A small helical protein poses a mixed chemical problem: its exposed leucines and alanines lie among charged side chains and bare backbone groups, so a binder has to cover greasy surface without stranding the polar atoms beside it. The target here is a carrier domain-containing protein from Gammaproteobacteria, and the binder is a nanobody of 124 residues. All the structures and effects on binding described here come from computer prediction, and none has been measured in a laboratory.

The target sequence is MKDKQALAELICRQIREIAPDADTEQLNPDEDMRDELDLDSMDFLRLIEALSRALDVHIPEADFASITHLSKMVDYLSRRLAADT

The starting nanobody is EVQLLESGGGEVQPGGSLRLSCAASGFTLRVYAMSWYRQAPGKQREWVSTIIVGGSTEYAESVKGRFTISRDNAKNTLYLQMSSLRAEDTAVYYCAKGISNGPPAFNESDVDYWGQGTLVTVKP

Modelled complex:
């Protein structure tokens, strides 16, 4: 779905704003992005917060462990955005 | 199928105000850059304003301070609030969906879908 592709591009852009040296072009969407891109826990929290602001969506802390992979984060956000409508 | 339906155009006096709406269907508006363009009679279509994911906005210099782009994510609708209207603002105004979530670089090559347009006439 084109919306999921747009979400993936948004996530990668936010990562590059937080960690400018991160190679998001080579990111395996089915691996933990923190390990792949060497993001620490503060970077990941900043990413969640940036996405919450950009998309006007609340992400409960209970969900953080399920969205550490790009593919899972895209699916999660797509479901959350569909629910708001 | 993607659709963009503009409304809110009409005739106004100089100094007047109008609010244009663009109802989007077939995609989630808030995940894309969205723009307004306008085309005056006999002129090329020109960029007016863009709102990107996250809410940052940009305006053409000719409208800065007079026009405000916004969106309502729950209604999947883009708006253009126009104030202090002048005769040179007379044009057909188009809603435009970007290909991606970033700015369209102020040119039409980054536009994925266009609305049909709504006419704004500012009487001389």
């Amino acid at each position: 779905m084109k919306d999921k592709q747009a979400l993936a591009e948004l996530i990668c852009r936010q990562i590059r704003e937080i960690a400018p040296d991160a190679d998001t072009e080579q990111l395996n969407p089915d691996e933990d992005m923190r390990d792949e891109l060497d993001l620490d826990s503060m970077d990941f929290l900043r990413l969640i917060e940036a996405l919450s602001r950009a998309l006007d969506v609340h992400i409960p802390e209970a969900d953080f462990a399920s969205i550490t992979h790009l593919s899972k984060m895209v699916d999660y956000l797509s479901r959350r955005l569909a629910a708001d409508t | 199928e993607v659709q963009l339906l503009e409304s809110g155009g009409g005739e106004v006096q100089p100094g007047g105000s109008l609010r244009l709406s663009c109802a989007a269907s077939g995609f989630t508006l808030r995940v894309y850059a969205m723009s307004w363009y306008r085309q005056a009679p006999g002129k090329q279509r020109e960029w007016v304003s863009t709102i990107i994911v996250g809410g940052s906005t940009e305006y053409a210099e000719s409208v800065k301070g007079r026009f405000t782009i916004s969106r309502d994510n729950a209604k999947n609708t883009l708006y253009l609030q126009m104030s202090s209207l002048r005769a040179e603002d007379t044009a057909v105004y188009y809603c435009a969906k970007g290909i991606s979530n970033g700015p369209p670089a102020f040119n039409e090559s980054d536009v994925d879908y266009w609305g049909q347009g709504t006419l704004v006439t500012v009487k001389p």

Residues are numbered sequentially along each chain, with no antibody scheme. In the starting model, the binder's CDR1 loop meets target residues D3, A6, L55, L81 and D84, among others. CDR2 lies against the target's L10 and A54, and CDR3 reaches its A6, L10 and R13. Each step mutates the best design so far and is judged against it.

The binder's R30 forms a salt bridge with target D84, lies along L55 and L81, and hydrogen-bonds to the L55 backbone. If the R30N variant were made, would it be predicted to lose grip? Yes, its modelled grip loosens greatly, and R30 stays. The variant cannot be placed reliably on the target, probably because asparagine has neither the reach nor the charge for this job.

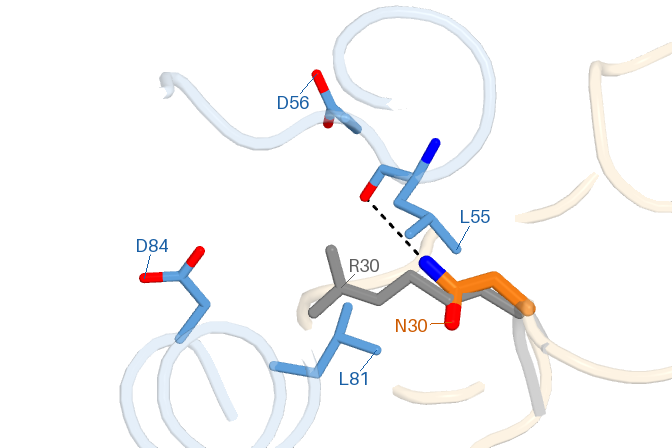
R30N is shown near target L55, D56, L81 and D84, with the old side chain gray, the new one orange and target residues blue. Only one of the repeated predictions is pictured each time, with dashes for its possible hydrogen bonds; the discussion ignores those that don't recur across predictions.

Binder T28 hydrogen-bonds to target D3 through backbone and side chain, while N101 bonds to the target's A6 backbone and R13 and touches L10. Would you expect T28H/N101P to help engagement? Yes, it is predicted to help, and the pair is carried forward. H28 keeps the D3 bonds, rests against target L81 and bonds to its backbone. P101 trades hydrogen bonds for close contact with A6, E9 and L10. Either mutation could be responsible.

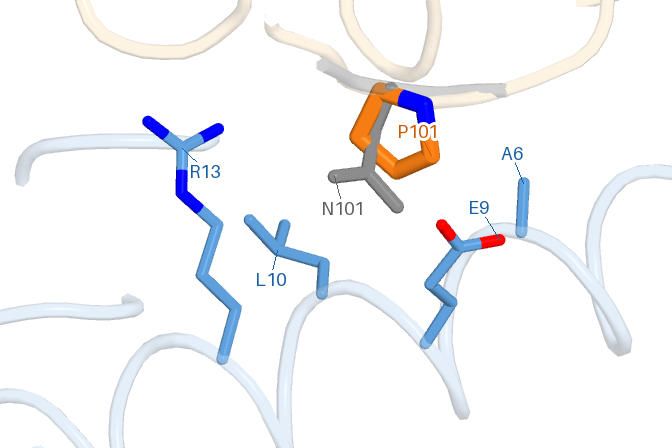
N101P is shown with target A6, E9, L10 and R13.

Does D112I, which replaces a CDR3 aspartate that only grazes target K2, improve predicted binding? No, it makes it worse, so D112 remains. Isoleucine finds no lasting contact. Opposite charges attract even without close packing, so the aspartate may be useful simply for being near the lysine.

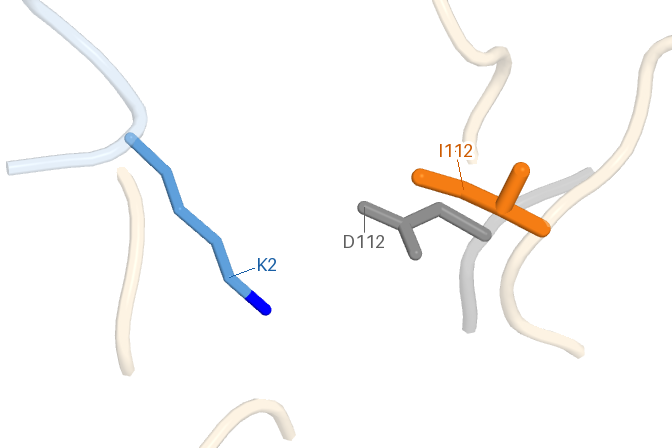
D112I is shown beside target K2.

Gain, loss or no change from H28N/P101K, given that binder H28 links target D3 and L81 and P101 sits against A6, E9 and L10? A predicted loss, and the pair is dropped. N28 keeps only its backbone bond to D3. K101 touches E9 and bonds to it through its own backbone, while binder S100 settles against A6. Losing contact with the target's leucines is a plausible cost, though it cannot be assigned to one mutation.

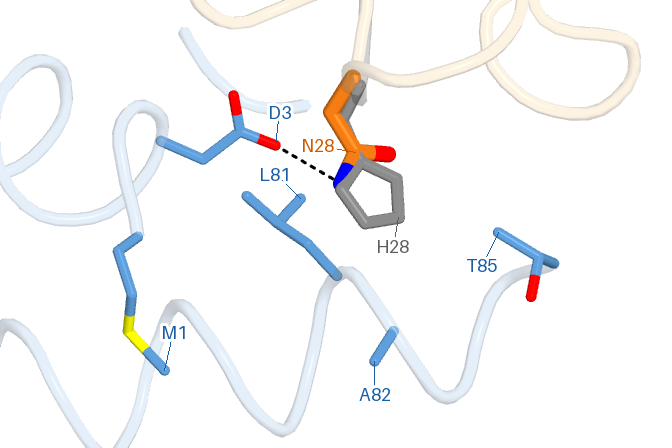
H28N is shown with target D3, L81, A82 and T85.

In CDR2, the binder's G54 now just brushes the target's A54. Would a G54V variant lose grip? Yes, its computed grip loosens, and glycine stays. Valine makes only glancing contact with target L10, Q14 and A54, which may not repay the strain of a branched residue in a turn suited to glycine.

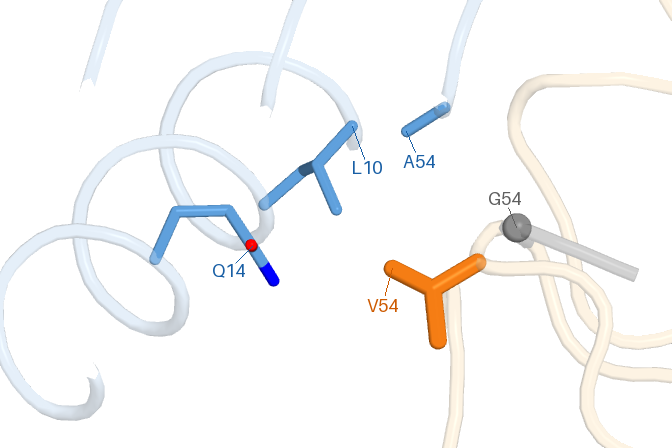
G54V is shown with target L10, Q14 and A54.

Would you expect G54D, at the same lightly touching glycine, to help the binder engage? No, it is predicted to hinder engagement severely, and it is set aside. No dependable arrangement of the complex emerges. A likely reason is that aspartate both restricts the turn and brings a charge up to nonpolar surface.

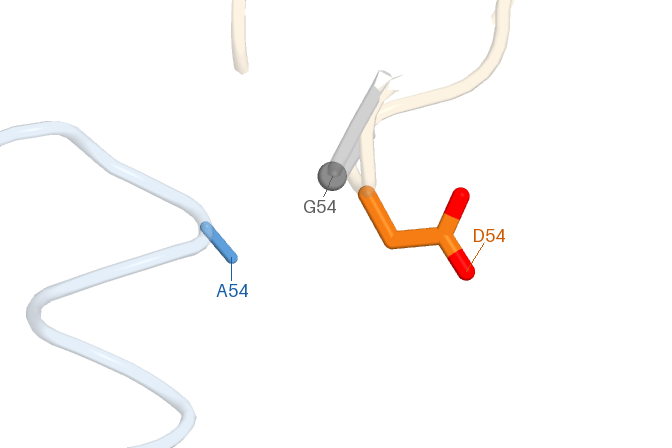
G54D is shown beside target A54.

Next door, binder V53 nestles against target L10 and A54. Does V53G improve binding? No, the prediction is roughly neutral, and V53 is retained. Glycine keeps only a faint touch on A54, so the valine's contacts seem to be worth little, or else added flexibility offsets their loss.

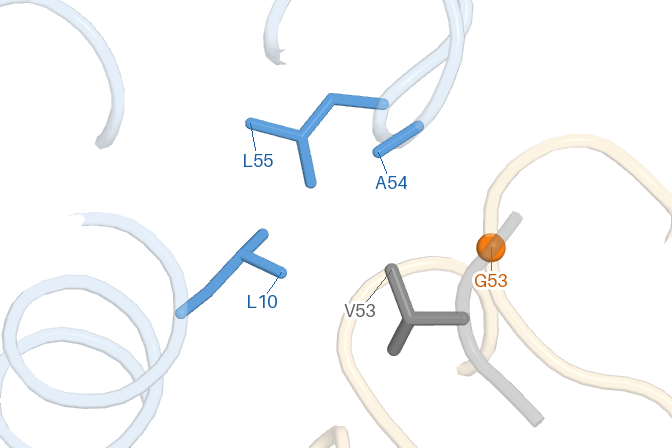
V53G is shown with target L10, A54 and L55.

In CDR3, P101 lies against target A6, E9 and L10, and P103 skims R13. Gain, loss or no change from P101Y/P103S? Essentially no predicted change, so both prolines stay. Y101 covers E9, L10 and R13, while S103 has no persistent partner. The pair may simply exchange one set of contacts for another of similar value.

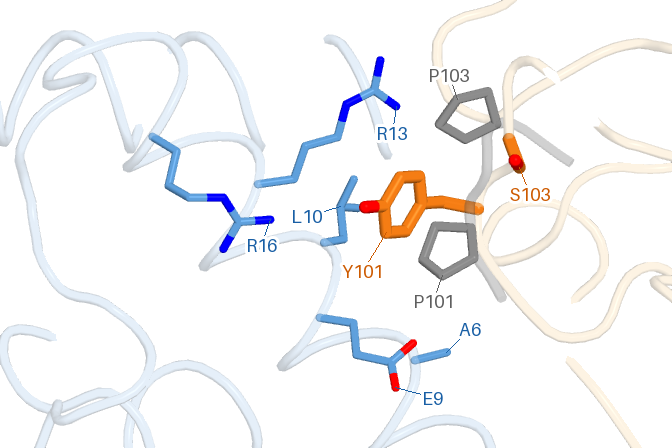
P101Y/P103S is shown with target A6, E9, L10 and R13.

Binder R30 now bonds to the backbones of target L55 and D56 as well as pairing with D84. Binder Y32 rests on target D3 and A6, bonding to D3 and to the K2 and D3 backbones. If R30H/Y32E were made, would it lose grip? Yes, its predicted grip loosens greatly, and neither mutation is kept. With no trustworthy model of the complex, the cause is uncertain, but histidine is short and mostly uncharged, and glutamate would face the like charge of D3.

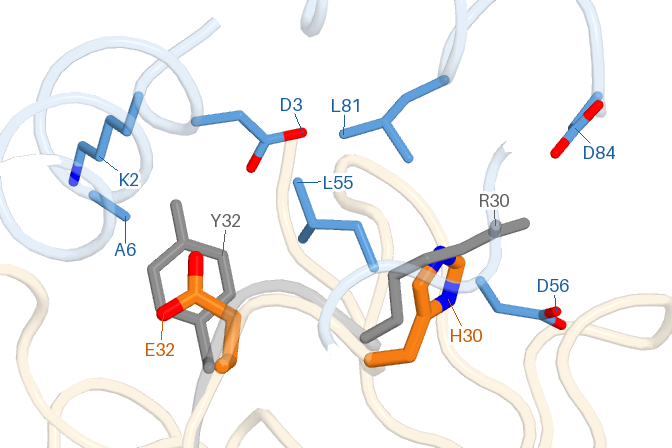
R30H/Y32E is laid onto the earlier design's pose, with target K2, D3, A6, L55, D56 and D84.

Would you expect Y32Q/G54F to help, replacing both the tyrosine bonded to target K2 and D3 and the glycine that brushes target A54? No, it is expected to hinder engagement, and the pair is discarded. Q32 only grazes K2 and A6, while F54 leans on A54. Binder G26 gains a backbone bond to K2, but R30 loses its bond to target D56 and V53 leaves A54. Both the missing tyrosine contacts and a crowded CDR2 could contribute.

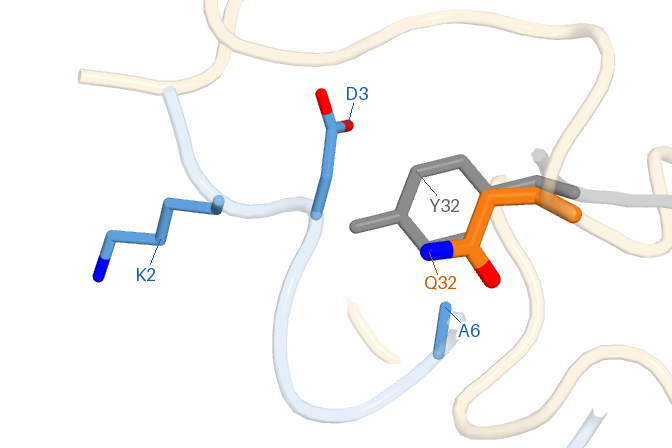
Y32Q is shown with target K2, D3 and A6.

Does R30W improve binding, with a broad ring in place of the arginine that spans target L55, D56, L81 and D84? No, predicted binding is far worse, and R30 stays. The model finds no convincing way to dock the variant. Tryptophan could in principle cover leucines, so bulk alone seems no substitute for a flexible chain with a charged tip.

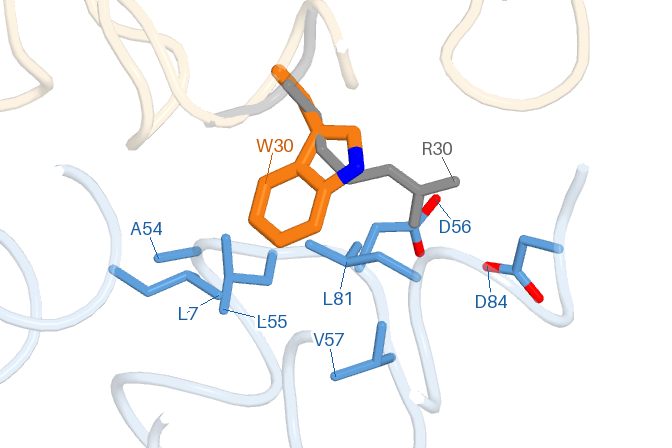
R30W is laid onto the earlier design's pose, with target L55, D56, L81 and D84.

Binder H28 hydrogen-bonds to target D3 and the L81 backbone, and also touches L81. Gain, loss or no change from H28I? A predicted gain, and I28 joins the best design so far. Isoleucine gives up the side-chain hydrogen bonds but keeps the backbone bond to D3 and fits against D3 and L81. Elsewhere, binder G54 bonds backbone to backbone with target A54, and framework N73 bonds to target D56. Nonpolar fit seems to matter more here than side-chain bonding, perhaps by seating the whole binder better.

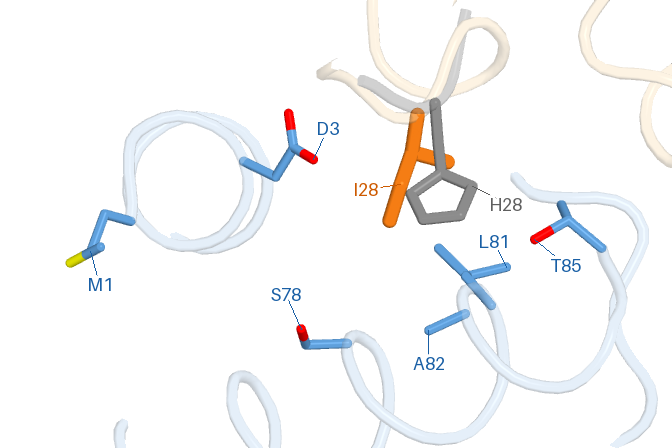
H28I is shown with target D3, S78, L81 and A82.

In CDR3, G102 hardly reaches target R13. Would the G102F variant lose grip? No, its modelled grip tightens, and F102 is carried forward. The ring lies against target L10 and R13, probably shielding the leucine and the arginine's hydrocarbon stem from water where glycine could not.

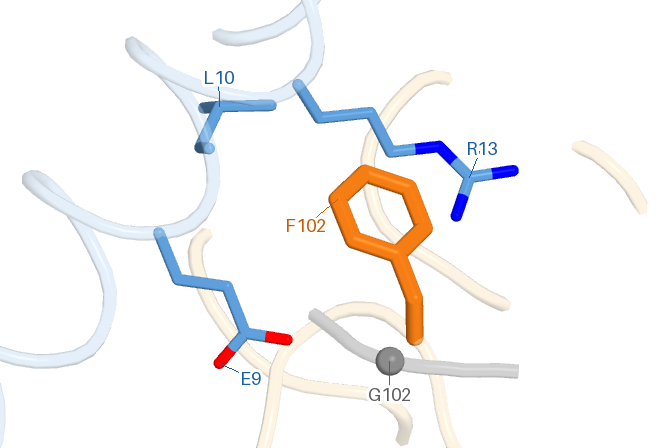
G102F is shown with target E9, L10 and R13.

Would you expect Y113F, at a CDR3 tyrosine in marginal contact with target K2, to help? No, predicted engagement seems unaffected, and Y113 remains. Phenylalanine makes no consistent contact, suggesting that the hydroxyl contributes little at this edge of the interface.

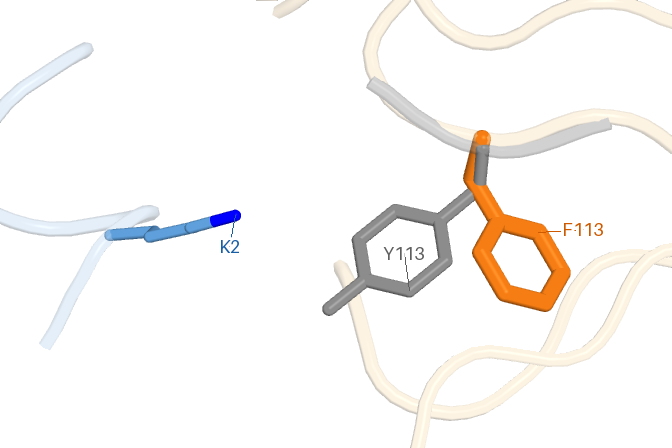
Y113F is shown beside target K2.

Does R30Q improve binding, when the binder's arginine holds target D84, the L55 and D56 backbones and the nearby leucines? No, it makes computed binding worse, and R30 is kept. Glutamine retains only the bond to the L55 backbone, and binder N73 loses its bond to D56. Its length and flexibility may explain why it suffers less than asparagine or tryptophan, although those mutations are made in different backgrounds.

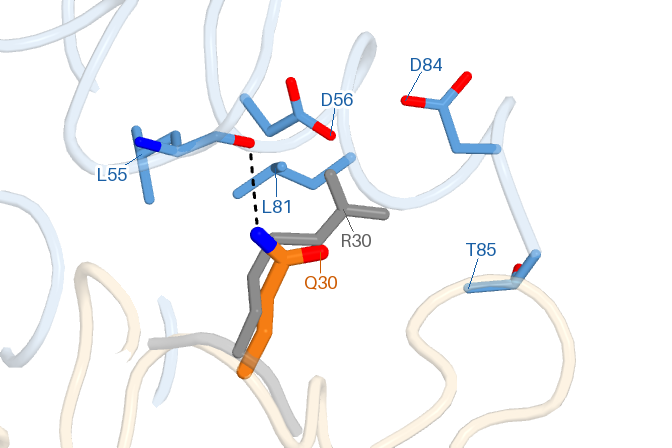
R30Q is shown with target L55, D56, L81 and D84.

Binder G54 shares a backbone hydrogen bond with target A54, and F102 covers target L10 and R13. Gain, loss or no change from G54M/F102D? A large predicted loss, so the pair is dropped. M54 presses against target L10, Q14 and A54, D102 forms a salt bridge with R13, and binder V31 gains contact with target D3. Yet the bond to A54 and the ring over L10 are gone, as are the bonds from binder R30 and N73 to target D56. The new contacts apparently cannot replace these, though each mutation's share is unknown.

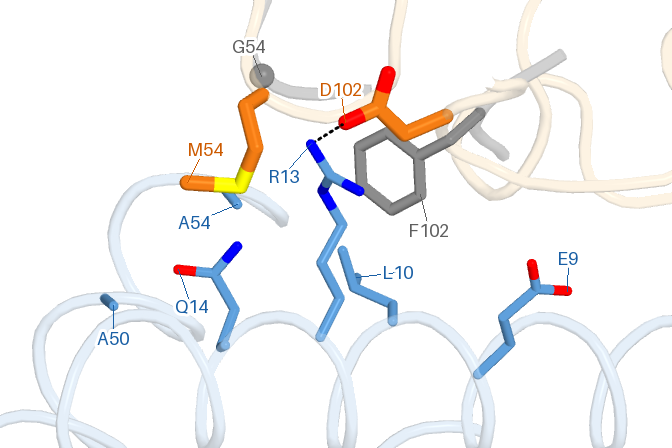
G54M/F102D is shown with target L10, R13, Q14 and A54.

In CDR1, V31 tucks against target L7. If V31M were made, would it lose grip? Yes, its predicted grip loosens sharply, and valine stays. Methionine reaches target D3, L7 and L81, but binder I28 loses its bond and packing with D3, and Y32 loses its bond to the target's K2 backbone. The longer chain probably acts as a wedge, lifting its neighbours away.

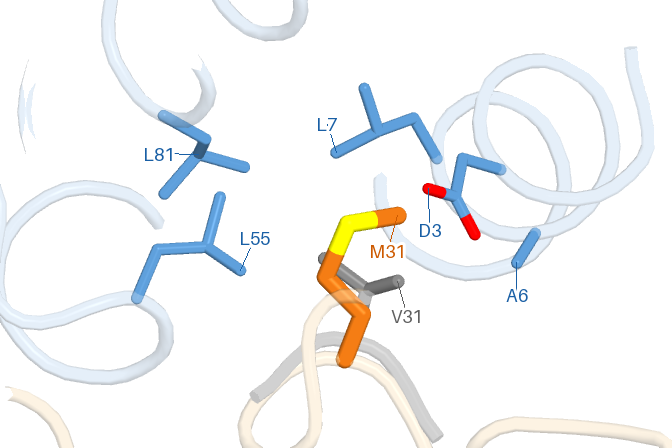
V31M is shown with target D3, L7 and L81.

Binder P101 now touches only target A6 and E9. Would you expect P101N, a return to the starting residue, to help? Yes, it is predicted to help, and N101 is adopted. Asparagine hydrogen-bonds to the A6 backbone, which proline cannot do, and contacts target L10. This hints that T28H drives the earlier T28H/N101P gain, but the arrival of F102 may have changed what suits position 101.

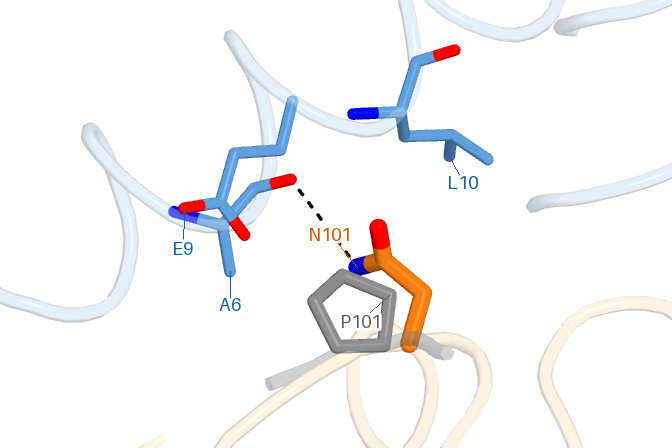
P101N is shown with target A6, E9 and L10.

Does F27Y, adding a hydroxyl to a CDR1 ring that only skims target D3, improve binding? No, predicted binding is worse, and F27 stays. Tyrosine touches D3 just as lightly, so the contacts do not explain the result.

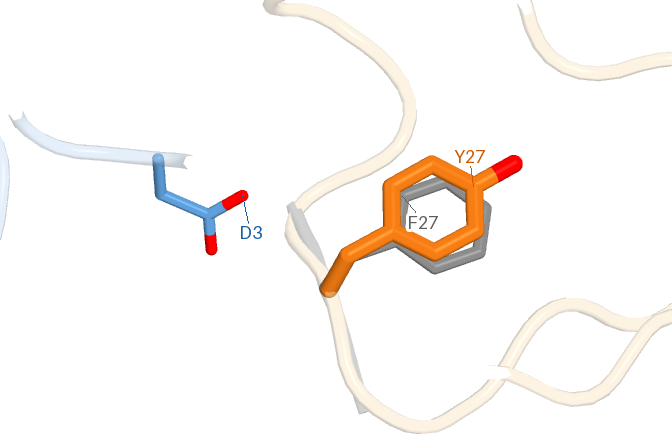
F27Y is shown beside target D3.

The best design overall is the one reached with P101N. It differs from the start only by T28I/G102F, ranks far above it in predicted binding and has a confidently modelled interface.

Its sequence is EVQLLESGGGEVQPGGSLRLSCAASGFILRVYAMSWYRQAPGKQREWVSTIIVGGSTEYAESVKGRFTISRDNAKNTLYLQMSSLRAEDTAVYYCAKGISNFPPAFNESDVDYWGQGTLVTVKP

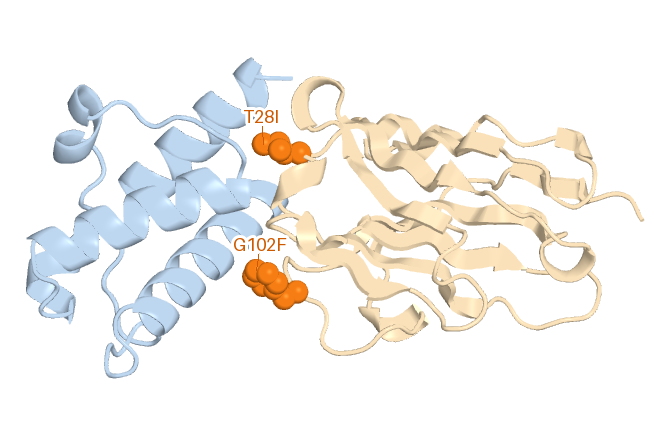
The whole final complex is shown with the target pale blue, the binder pale orange and the side chains that differ from the start, I28 and F102, as orange spheres.

Against this target, the predictions favor a binder anchored through CDR1. Position 30 calls for arginine, whose stem lies along target L55 and L81 while it pairs with D84 and bonds to the L55 and D56 backbones. Position 28 does best with nonpolar isoleucine against target D3 and L81, and position 31 with compact valine against L7. Tyrosine at 32 ties down the target's K2 and D3, although it is only ever changed alongside another residue.

Around that anchor, the models prefer an aromatic ring at binder position 102 over target L10 and R13, asparagine at 101 to bond to the A6 backbone, and glycine at 54 for a close backbone approach to target A54. They also favor aspartate at 112, which forms a salt bridge with target K2 in the final model. Binder positions 53 and 113 tolerate the changes tried. The predictions argue against replacing R30, lengthening V31, adding a side chain at G54, making D112 nonpolar or adding a hydroxyl to F27, and against any new contact that comes at the cost of the hydrogen bonds around it.